Side-chain swaps in an antibody Fv directed at a cyanobacterial XRE-family regulator

The site on this XRE-family transcriptional regulator from Cyanophyceae posed a problem of mixed chemistry. Acidic and basic side chains lay among hydrophobic groups on short helices, and the adjoining loops exposed stretches of backbone. A binder had to cover the nonpolar surface while finding partners for the polar groups around it. All structures and binding outcomes described here were predicted by computer, not measured.

Target sequence: MNSGNIYCRLAVLMAEKDPKLSQHKLAADTGLGITTINRLFNNKFNRVDLNTVKTLCQYFGCQIGDLFVLR

Starting antibody Fv: VH: QVQLVQSGGEVKKPGASVKVSCKASGYTLRYNYISWVRQAPGQGLEWMGWIISGDNSAKYAQKVQGRVSMTIDTHTSTANMELRSLRSDDTAVYYCAKVDYFFPGGETAVEIAVWGQGTTVTVSS VL: DVVMTQSPLSLPVTLGQPASISCRSSQSLLHSNGQSYLSWFQQRPGQSPRRLIYKASNRDSGVPDRFSGSGSGTDFTLKISRVEAEDVGVYYCMQGSEGTVTFGGGTKVEIK

Predicted complex (target, then binder):
């Protein structure tokens, strides 16, 4: 389910960090569930846990606004 | 292939500053960590800190806190470490290294993988 | 701060014989995912360190299988099953828990 105006840039950040970074490796590296990662990657979410946002931002060394944008 | 190539050795006087450069190839520095480690003559390895280019997050070892600054320039694929107010006991080989940063289960883990060749900094009066 | 203690400090070995290096941490390195984030490095004379082992027991790419790592939590061991002349150097353990890095004091391996 697309959350409308909010777009998650997870796929872009993954590719910019390492073109070979898989969703499964990201799950292993972060401890996040593969389903959670897949939903963010494909923009099929309508909510996100604060811990998930914090974890991904720390993993990439980015701000929340680098991960999520309004479109 | 991942490589880290460092700037040449330097001789400095006490009280001066030194800047060591580390150029990355074979991977991007964007959203990736670089760590700095030094080794005094005949001594073991001493961690100095790490940095990531995104939000300029850095963590410095307490022993060098306040005297060290680290930066990453993604356009030139170059990491820099500056150490100020040099003392004779800062004489060492300075290494940059690629860091794998993991956050498993809400815990932080840092791994050091690929190392640069080292830069000798000599501080003498 | 996590303290890493290596023993022995110096390890003279006979070619072709096994060698064993111990590393103990002041705090558990075991994470909630079941992995212990402990690495082993080799530093040959005049060279930069080279990673041998990561996550306690995984050999890095290109590392001969005579090197093995074991242990979990606080007690870790690096073993060289049959020492070769090229294995001379200083070996360091390393932990990276809580976003900081600590090295052991090193173990000098030399041929007697």
């Amino acid at each position: 389910m697309n959350s409308g105006n909010i777009y998650c840039r997870l796929a872009v950040l993954m590719a910019e960090k390492d073109p070979k970074l898989s969703q499964h490796k990201l799950a292993a590296d972060t401890g996040l569930g593969i389903t959670t990662i897949n939903r963010l990657f494909n923009n099929k979410f309508n909510r996100v846990d604060l811990n998930t946002v914090k974890t991904l931002c720390q993993y990439f060394g980015c701000q929340i606004g680098d991960l999520f944008v309004l479109r | 292939q991942v490589q880290l190539v460092q700037s040449g050795g330097e001789v400095k006087k006490p009280g001066a500053s030194v800047k060591v450069s580390c150029k990355a190839s074979g991977y991007t520095l964007r959203y990736n960590y670089i760590s700095w480690v030094r080794q005094a003559p005949g001594q073991g390895l001493e961690w100095m800190g790490w940095i990531i280019s995104g939000d300029n997050s850095a963590k410095y070892a307490q022993k060098v806190q306040g005297r060290v600054s680290m930066t990453i320039d993604t356009h030139t694929s170059t990491a820099n470490m500056e150490l100020r107010s040099l003392r004779s006991d800062d004489t060492a080989v300075y290494y940059c290294a690629k860091v794998d940063y993991f956050f498993p289960g809400g815990e932080t883990a840092v791994e050091i993988a690929v190392w640069g060749q080292g830069t000798t900094v000599t501080v003498s009066s | 701060d996590v303290v890493m203690t290596q023993s022995p400090l110096s390890l003279p070995v006979t070619l072709g014989q096994p060698a064993s290096i111990s590393c103990r941490s002041s705090q558990s390195l075991l994470h909630s995912n079941g992995q212990s984030y402990l690495s082993w490095f080799q530093q040959r004379p005049g060279q930069s360190p080279r990673r041998l082992i990561y996550k306690a027991s995984n050999r890095d790419s290109g590392v001969p299988d005579r090197f093995s790592g074991s242990g979990s939590g606080t007690d870790f061991t690096l073993k060289i099953s049959r020492v070769e002349a090229e294995d001379v150097g200083v070996y360091y353990c390393m932990q990276g828990s809580e976003g900081t890095v600590t090295f052991g004091g090193g173990t000098k391996v030399e041929i007697k």

The prefixes H: and L: denote the antibody's heavy and light chains, and target residues carry no prefix. Numbering runs sequentially along each chain and does not follow an antibody scheme.

In the starting design, CDR-H1 lay against the helix bearing E16 and K17. H:T28 rested on K17, H:R30 formed a salt bridge with E16, and H:N32 hydrogen-bonded to K17, including its backbone. H:Y31 packed against L13, E16, K17, F60 and C62 and made a backbone hydrogen bond to K17, while H:Y33 bonded to the backbone of Q58. In CDR-H2, H:I52 lay on F60 and G61, and H:D55 touched G61 and Q63, pairing its backbone with that of G61. A script chose the swaps, and each candidate was built from, and compared with, the best design so far.

The first candidate combined H:R30Q with H:Y31I and was less likely to bind, by the model. It could not be placed on the target with confidence, so its contacts were unknown. Glutamine lacks the charge that paired H:R30 with E16, and isoleucine is shorter than the ring that had reached from L13 to F60 and C62. Either loss could have mattered, and the starting design was kept.

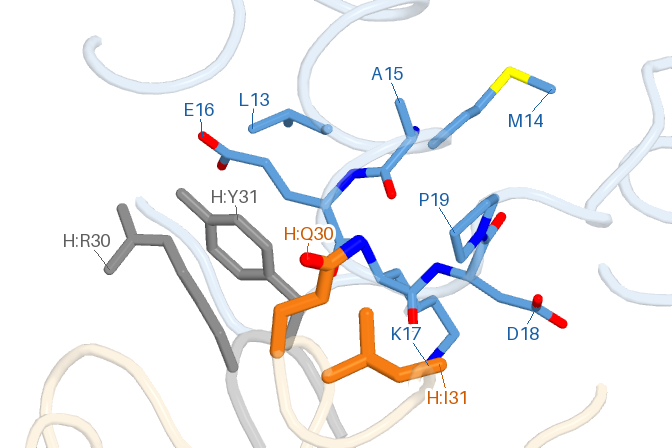
H:R30Q and H:Y31I near L13, E16 and K17, with the variant laid onto the earlier design's pose, old side chains in gray, new ones in orange and target residues in blue. Here and below, any dashes link polar atoms that lie close in one sampled model; the description keeps to bonds found in a majority of the models.

With H:N32D and H:F103Y, the modelled interaction became weaker and no dependable pose emerged. Aspartate might seem a natural partner for K17, but it lacks the amide hydrogens with which asparagine can bond to a backbone carbonyl. The other swap added a hydroxyl to a CDR-H3 ring that had only grazed D29, T30 and G31. Their effects could not be separated.

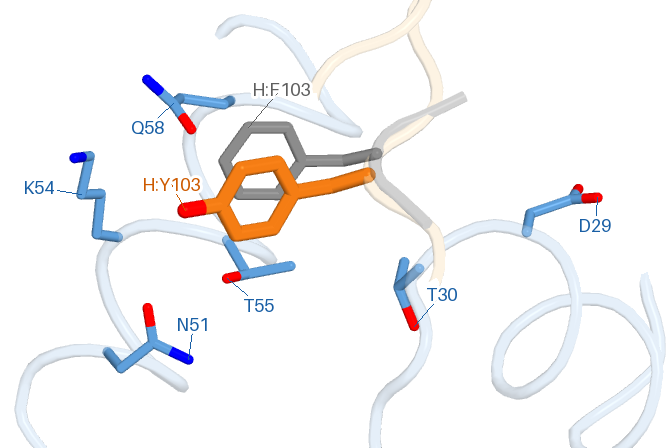
H:F103Y shown with target residues including D29, T30, T55 and Q58.

Swapping in H:F102M and H:P104I left the modelled interaction about the same. Both original CDR-H3 residues had merely brushed the target, whereas methionine packed on D29 and isoleucine on D29 and T30. H:G105 also gained a backbone hydrogen bond with T30, and H:R30 packed against E16. The added contacts brought no clear predicted benefit, for reasons the structure did not reveal, and the swaps were not kept.

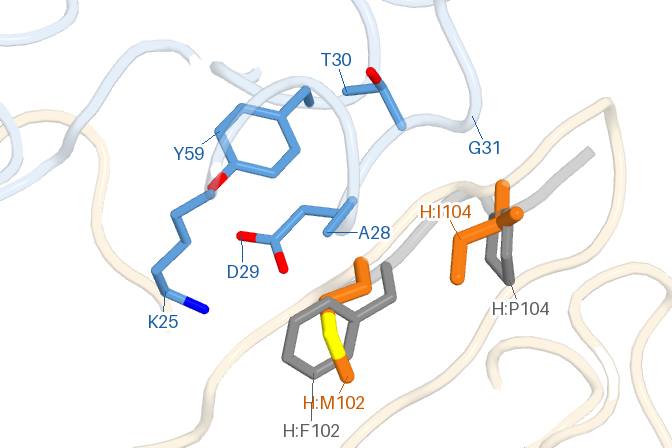
H:F102M and H:P104I beside K25, D29, T30 and G31.

The pair H:T28A and H:Y33D lowered the predicted likelihood of binding. The model gave no reliable arrangement for the complex. Alanine offered less surface than the threonine that had rested on K17, and aspartate was probably too short, and ill-suited as an acceptor, to replace the bond from tyrosine to the Q58 backbone.

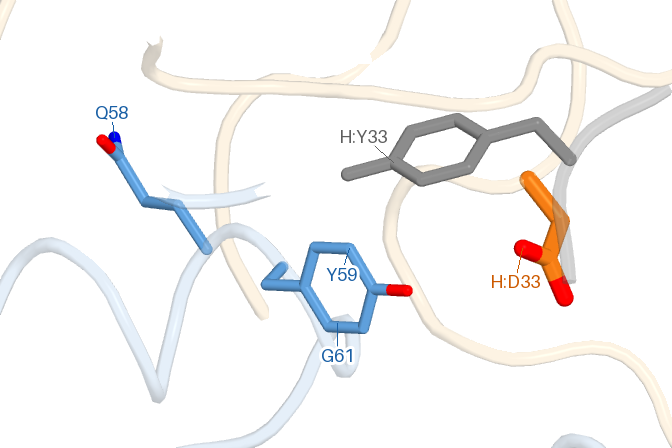
H:Y33D with Q58, Y59 and G61.

A candidate carrying H:T28N and H:Y33K also had a weaker modelled interaction. Its placement was again uncertain, so the fate of the K17 and Q58 contacts could not be read. Lysine can donate hydrogen bonds, but its flexible chain may have been a poor substitute for a hydroxyl held on a rigid ring. The starting design remained the best so far.

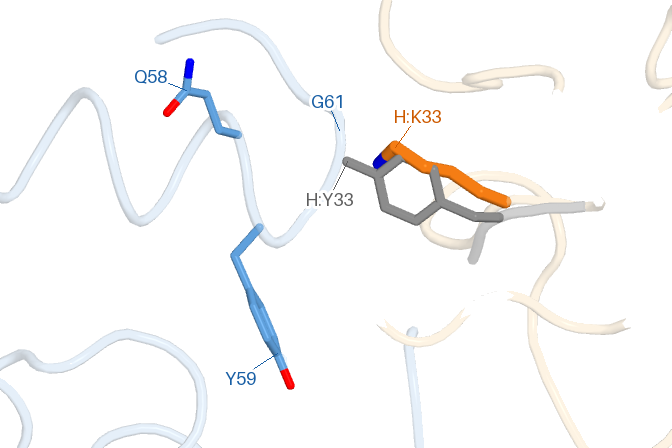
H:Y33K with Q58, Y59 and G61.

H:Y31F together with H:F103S made binding less likely, by the model. Phenylalanine preserved the ring that had packed among L13, F60 and C62 but dropped its hydroxyl, while serine removed most of the side chain near D29 and T30. Without a trustworthy pose or a single-swap comparison, the result did not establish that the hydroxyl was needed.

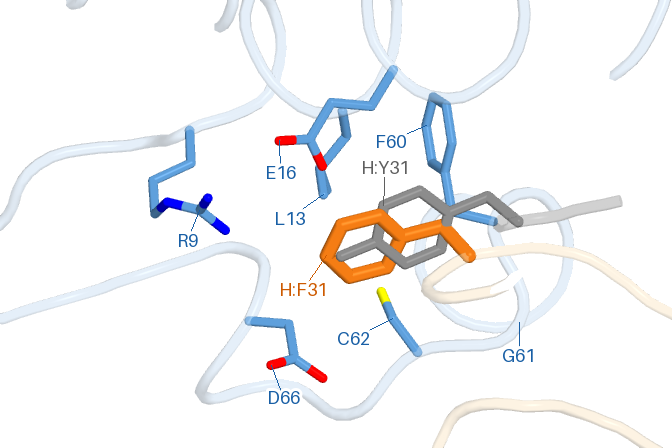
H:Y31F among L13, E16, F60, C62 and D66.

When H:D55N was paired with H:F103V, the modelled interaction grew stronger. Where phenylalanine had made only glancing contact, H:V103 packed on T55, Q58 and Y59 and formed a backbone hydrogen bond with D29. Nearby, H:Y101 came to rest on Y59. H:N55 kept the backbone bond with G61 and the contact with Q63, though it no longer packed on G61. A compact branched residue may have helped CDR-H3 settle against the helix, and removing a negative charge may have suited a region that includes D66. Neither swap could take sole credit, and both were carried forward in the new best design so far.

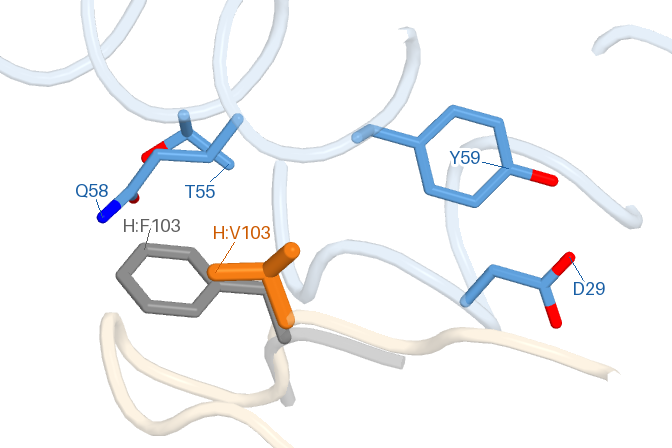
H:F103V with D29, T55, Q58 and Y59.

On this background, H:Y33K and H:G54D weakened the modelled interaction. Lysine lost the bond to the Q58 backbone and only skimmed Q58 and G61. Aspartate, replacing a glycine that had lightly touched G61, brought its negative charge close to D66, and H:N55 lost its backbone bond with G61. Charge repulsion and the missing hydrogen bonds plausibly outweighed a new contact between H:Y101 and Q58.

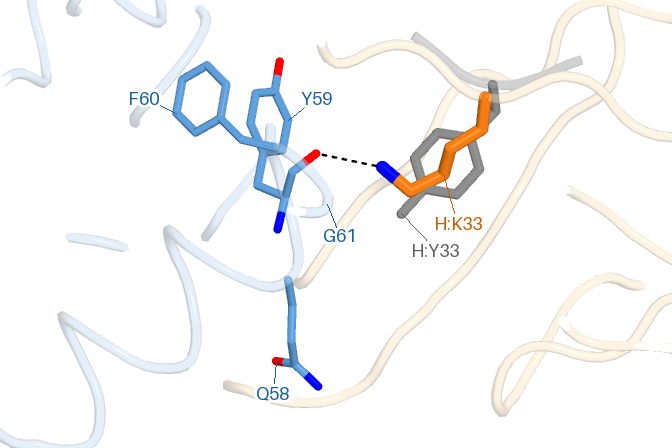
H:Y33K beside Q58, Y59, F60 and G61.

The candidate with H:N32W and H:N55H was far less likely to bind, by the model. Each swap put a ring in place of a small amide, one that had bonded to K17 and one that had sat against G61 and Q63. Crowding near the target's backbone was a possible cause, but the predicted pose was too uncertain to show it.

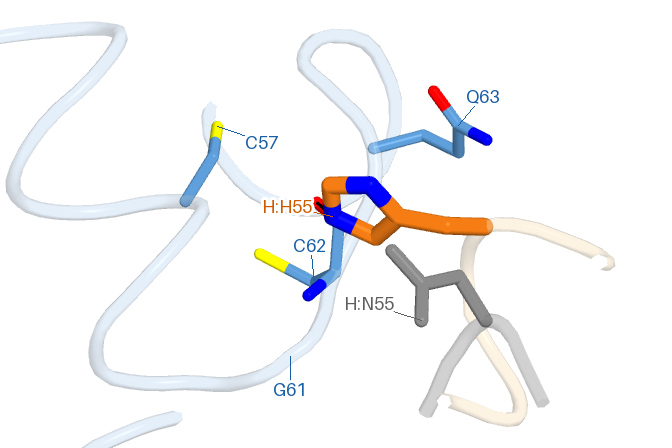
H:N55H with C57, G61, C62 and Q63.

Introducing H:F102K and H:V103F gave a weaker modelled interaction. Lysine still packed on D29, as phenylalanine had, and added a salt bridge to it, but also came close to the like-charged K25. Back at position 103, phenylalanine kept the backbone bond with D29 and the packing on T55 and Q58, but lost Y59. The new salt bridge may have been offset by repulsion, by the altered packing or by both.

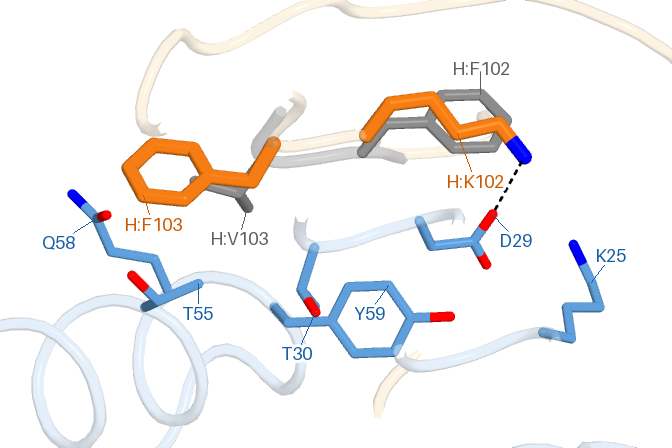
H:F102K and H:V103F with K25, D29, T55, Q58 and Y59.

Binding became less likely in the model after H:Y33N and H:G54P. Asparagine made no consistent contact with the target, apparently falling short of the Q58 backbone that tyrosine had reached. Proline packed on C62, H:N55 gained a hydrogen bond to the G61 backbone, and H:V103 shifted from T55 to T30. Every candidate that replaced H:Y33 had now fared worse, although each carried a second swap.

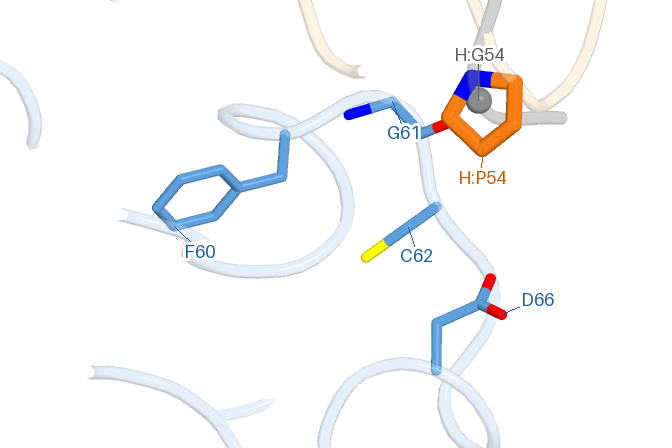
H:G54P next to F60, G61, C62 and D66.

For H:N32S with H:F102L, the modelled interaction weakened. Leucine preserved the packing on D29, but serine did not maintain the hydrogen bonds to K17, and H:T28 and H:Y31 also stopped packing on that lysine. H:Y101 moved from Y59 to Q58, and H:Y33 gained contact with G61. The pattern suggested that the shorter side chain at position 32 had loosened CDR-H1, though a contribution from leucine could not be excluded.

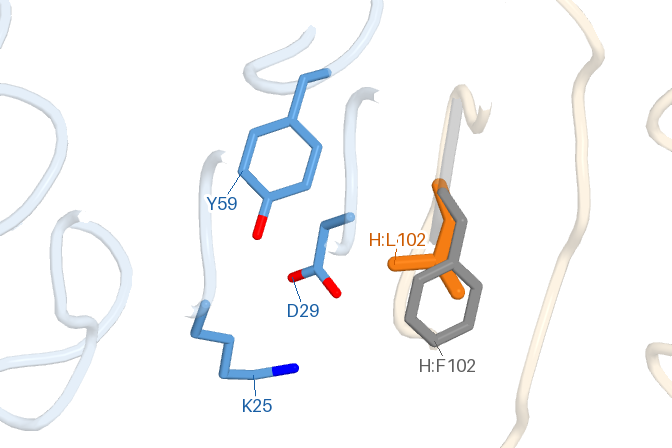
H:F102L with K25, D29 and Y59.

H:I52A combined with H:Y101F made the modelled interaction much stronger. Alanine still packed on G61 despite its smaller size, and phenylalanine lay on Q58 where tyrosine had lain on Y59. Around them, H:G54 gained a backbone hydrogen bond with G61, H:Y33 packed on G61, and H:Y31 reached D66. Trimming position 52 may have let CDR-H2 approach the glycine loop more closely, while losing the hydroxyl at 101 may have spared a polar group from burial. The two contributions were not separated. This candidate became the best design so far, retaining H:D55N and H:F103V.

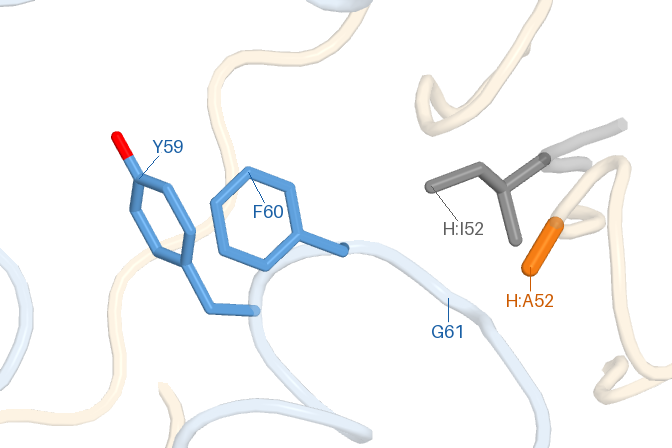
H:I52A beside Y59, F60 and G61.

With H:N32Q and H:E107Q, the predicted likelihood of binding was essentially unchanged. Glutamine at 32 kept the bond to the K17 backbone but not the additional bond to that residue, and position 107 had no stable target contact before or after. Unlike aspartate, tryptophan and serine, glutamine preserved the amide, which may explain why it was tolerated. The swaps were not adopted.

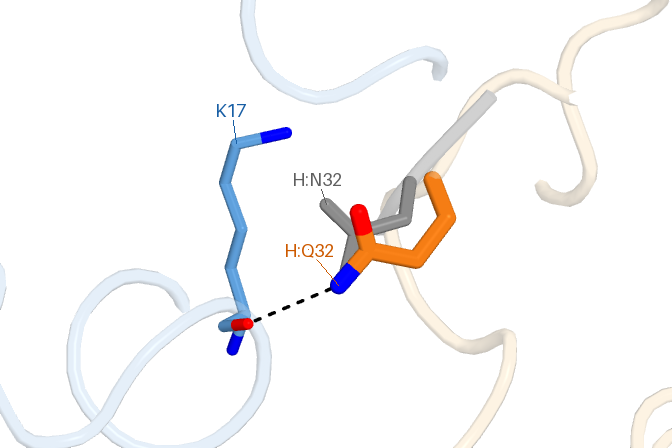
H:N32Q next to K17.

The swaps H:Y31R and H:V103F left the design far less likely to bind, by the model. Arginine kept the backbone bond to K17 and the packing on L13, E16, K17 and F60, but lost C62 and D66 and brought its charge near R9. It formed a salt bridge with E16 while H:R30 lost its own. H:N32 also lost its bond to the K17 backbone, and H:F101 left Q58 as H:Y33 packed against it. Phenylalanine at 103 retained the contacts of valine and added T30, so the disruption pointed mainly to position 31, although this remained an inference.

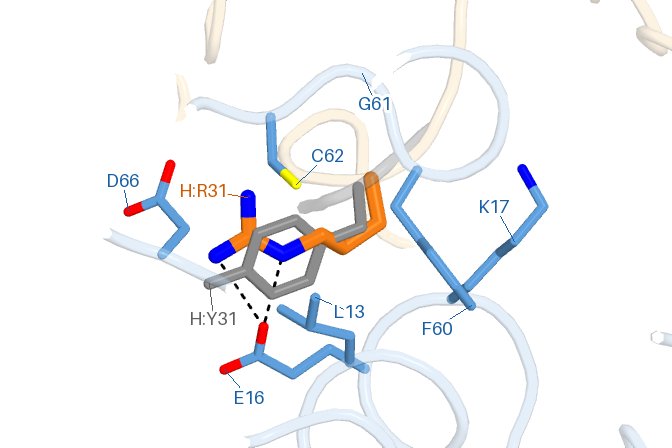
H:Y31R among L13, E16, K17, F60, C62 and D66.

The best design overall carried H:I52A, H:D55N, H:Y101F and H:F103V, with the light chain unchanged. It was far more likely to bind than the starting design, by the model, and its interface was predicted with confidence.

Final antibody Fv: VH: QVQLVQSGGEVKKPGASVKVSCKASGYTLRYNYISWVRQAPGQGLEWMGWIASGNNSAKYAQKVQGRVSMTIDTHTSTANMELRSLRSDDTAVYYCAKVDFFVPGGETAVEIAVWGQGTTVTVSS VL: DVVMTQSPLSLPVTLGQPASISCRSSQSLLHSNGQSYLSWFQQRPGQSPRRLIYKASNRDSGVPDRFSGSGSGTDFTLKISRVEAEDVGVYYCMQGSEGTVTFGGGTKVEIK

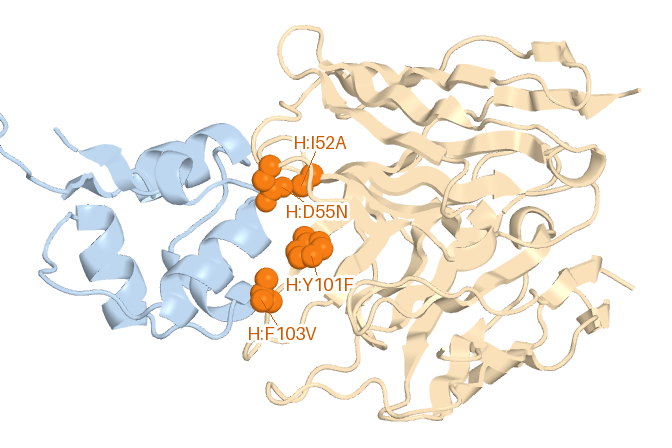
The whole final complex, with the target in pale blue, the binder in pale orange and side chains that differ from the start as orange spheres.

The predictions favored a binder that engaged this target with all three heavy-chain loops, subject to the caution that every swap was tested in a pair. In CDR-H1, they favored arginine at H:30 opposite E16, tyrosine at H:31 across L13, F60 and C62, an amide at H:32 for the K17 backbone, and tyrosine at H:33 to reach the Q58 backbone. In CDR-H2, they favored small residues close to G61, with alanine at H:52, glycine at H:54 and neutral asparagine at H:55, the latter two pairing backbone to backbone with the target. In CDR-H3, they favored nonpolar side chains, with phenylalanine at H:101 on Q58, a hydrophobic residue at H:102 on D29, and compact valine at H:103 against T55, Q58 and Y59. They disfavored candidates that shortened H:Y33, put rings at H:32 and H:55, or placed a negative charge near D66 or a positive charge near R9 or K25, even when that positive charge also formed a salt bridge.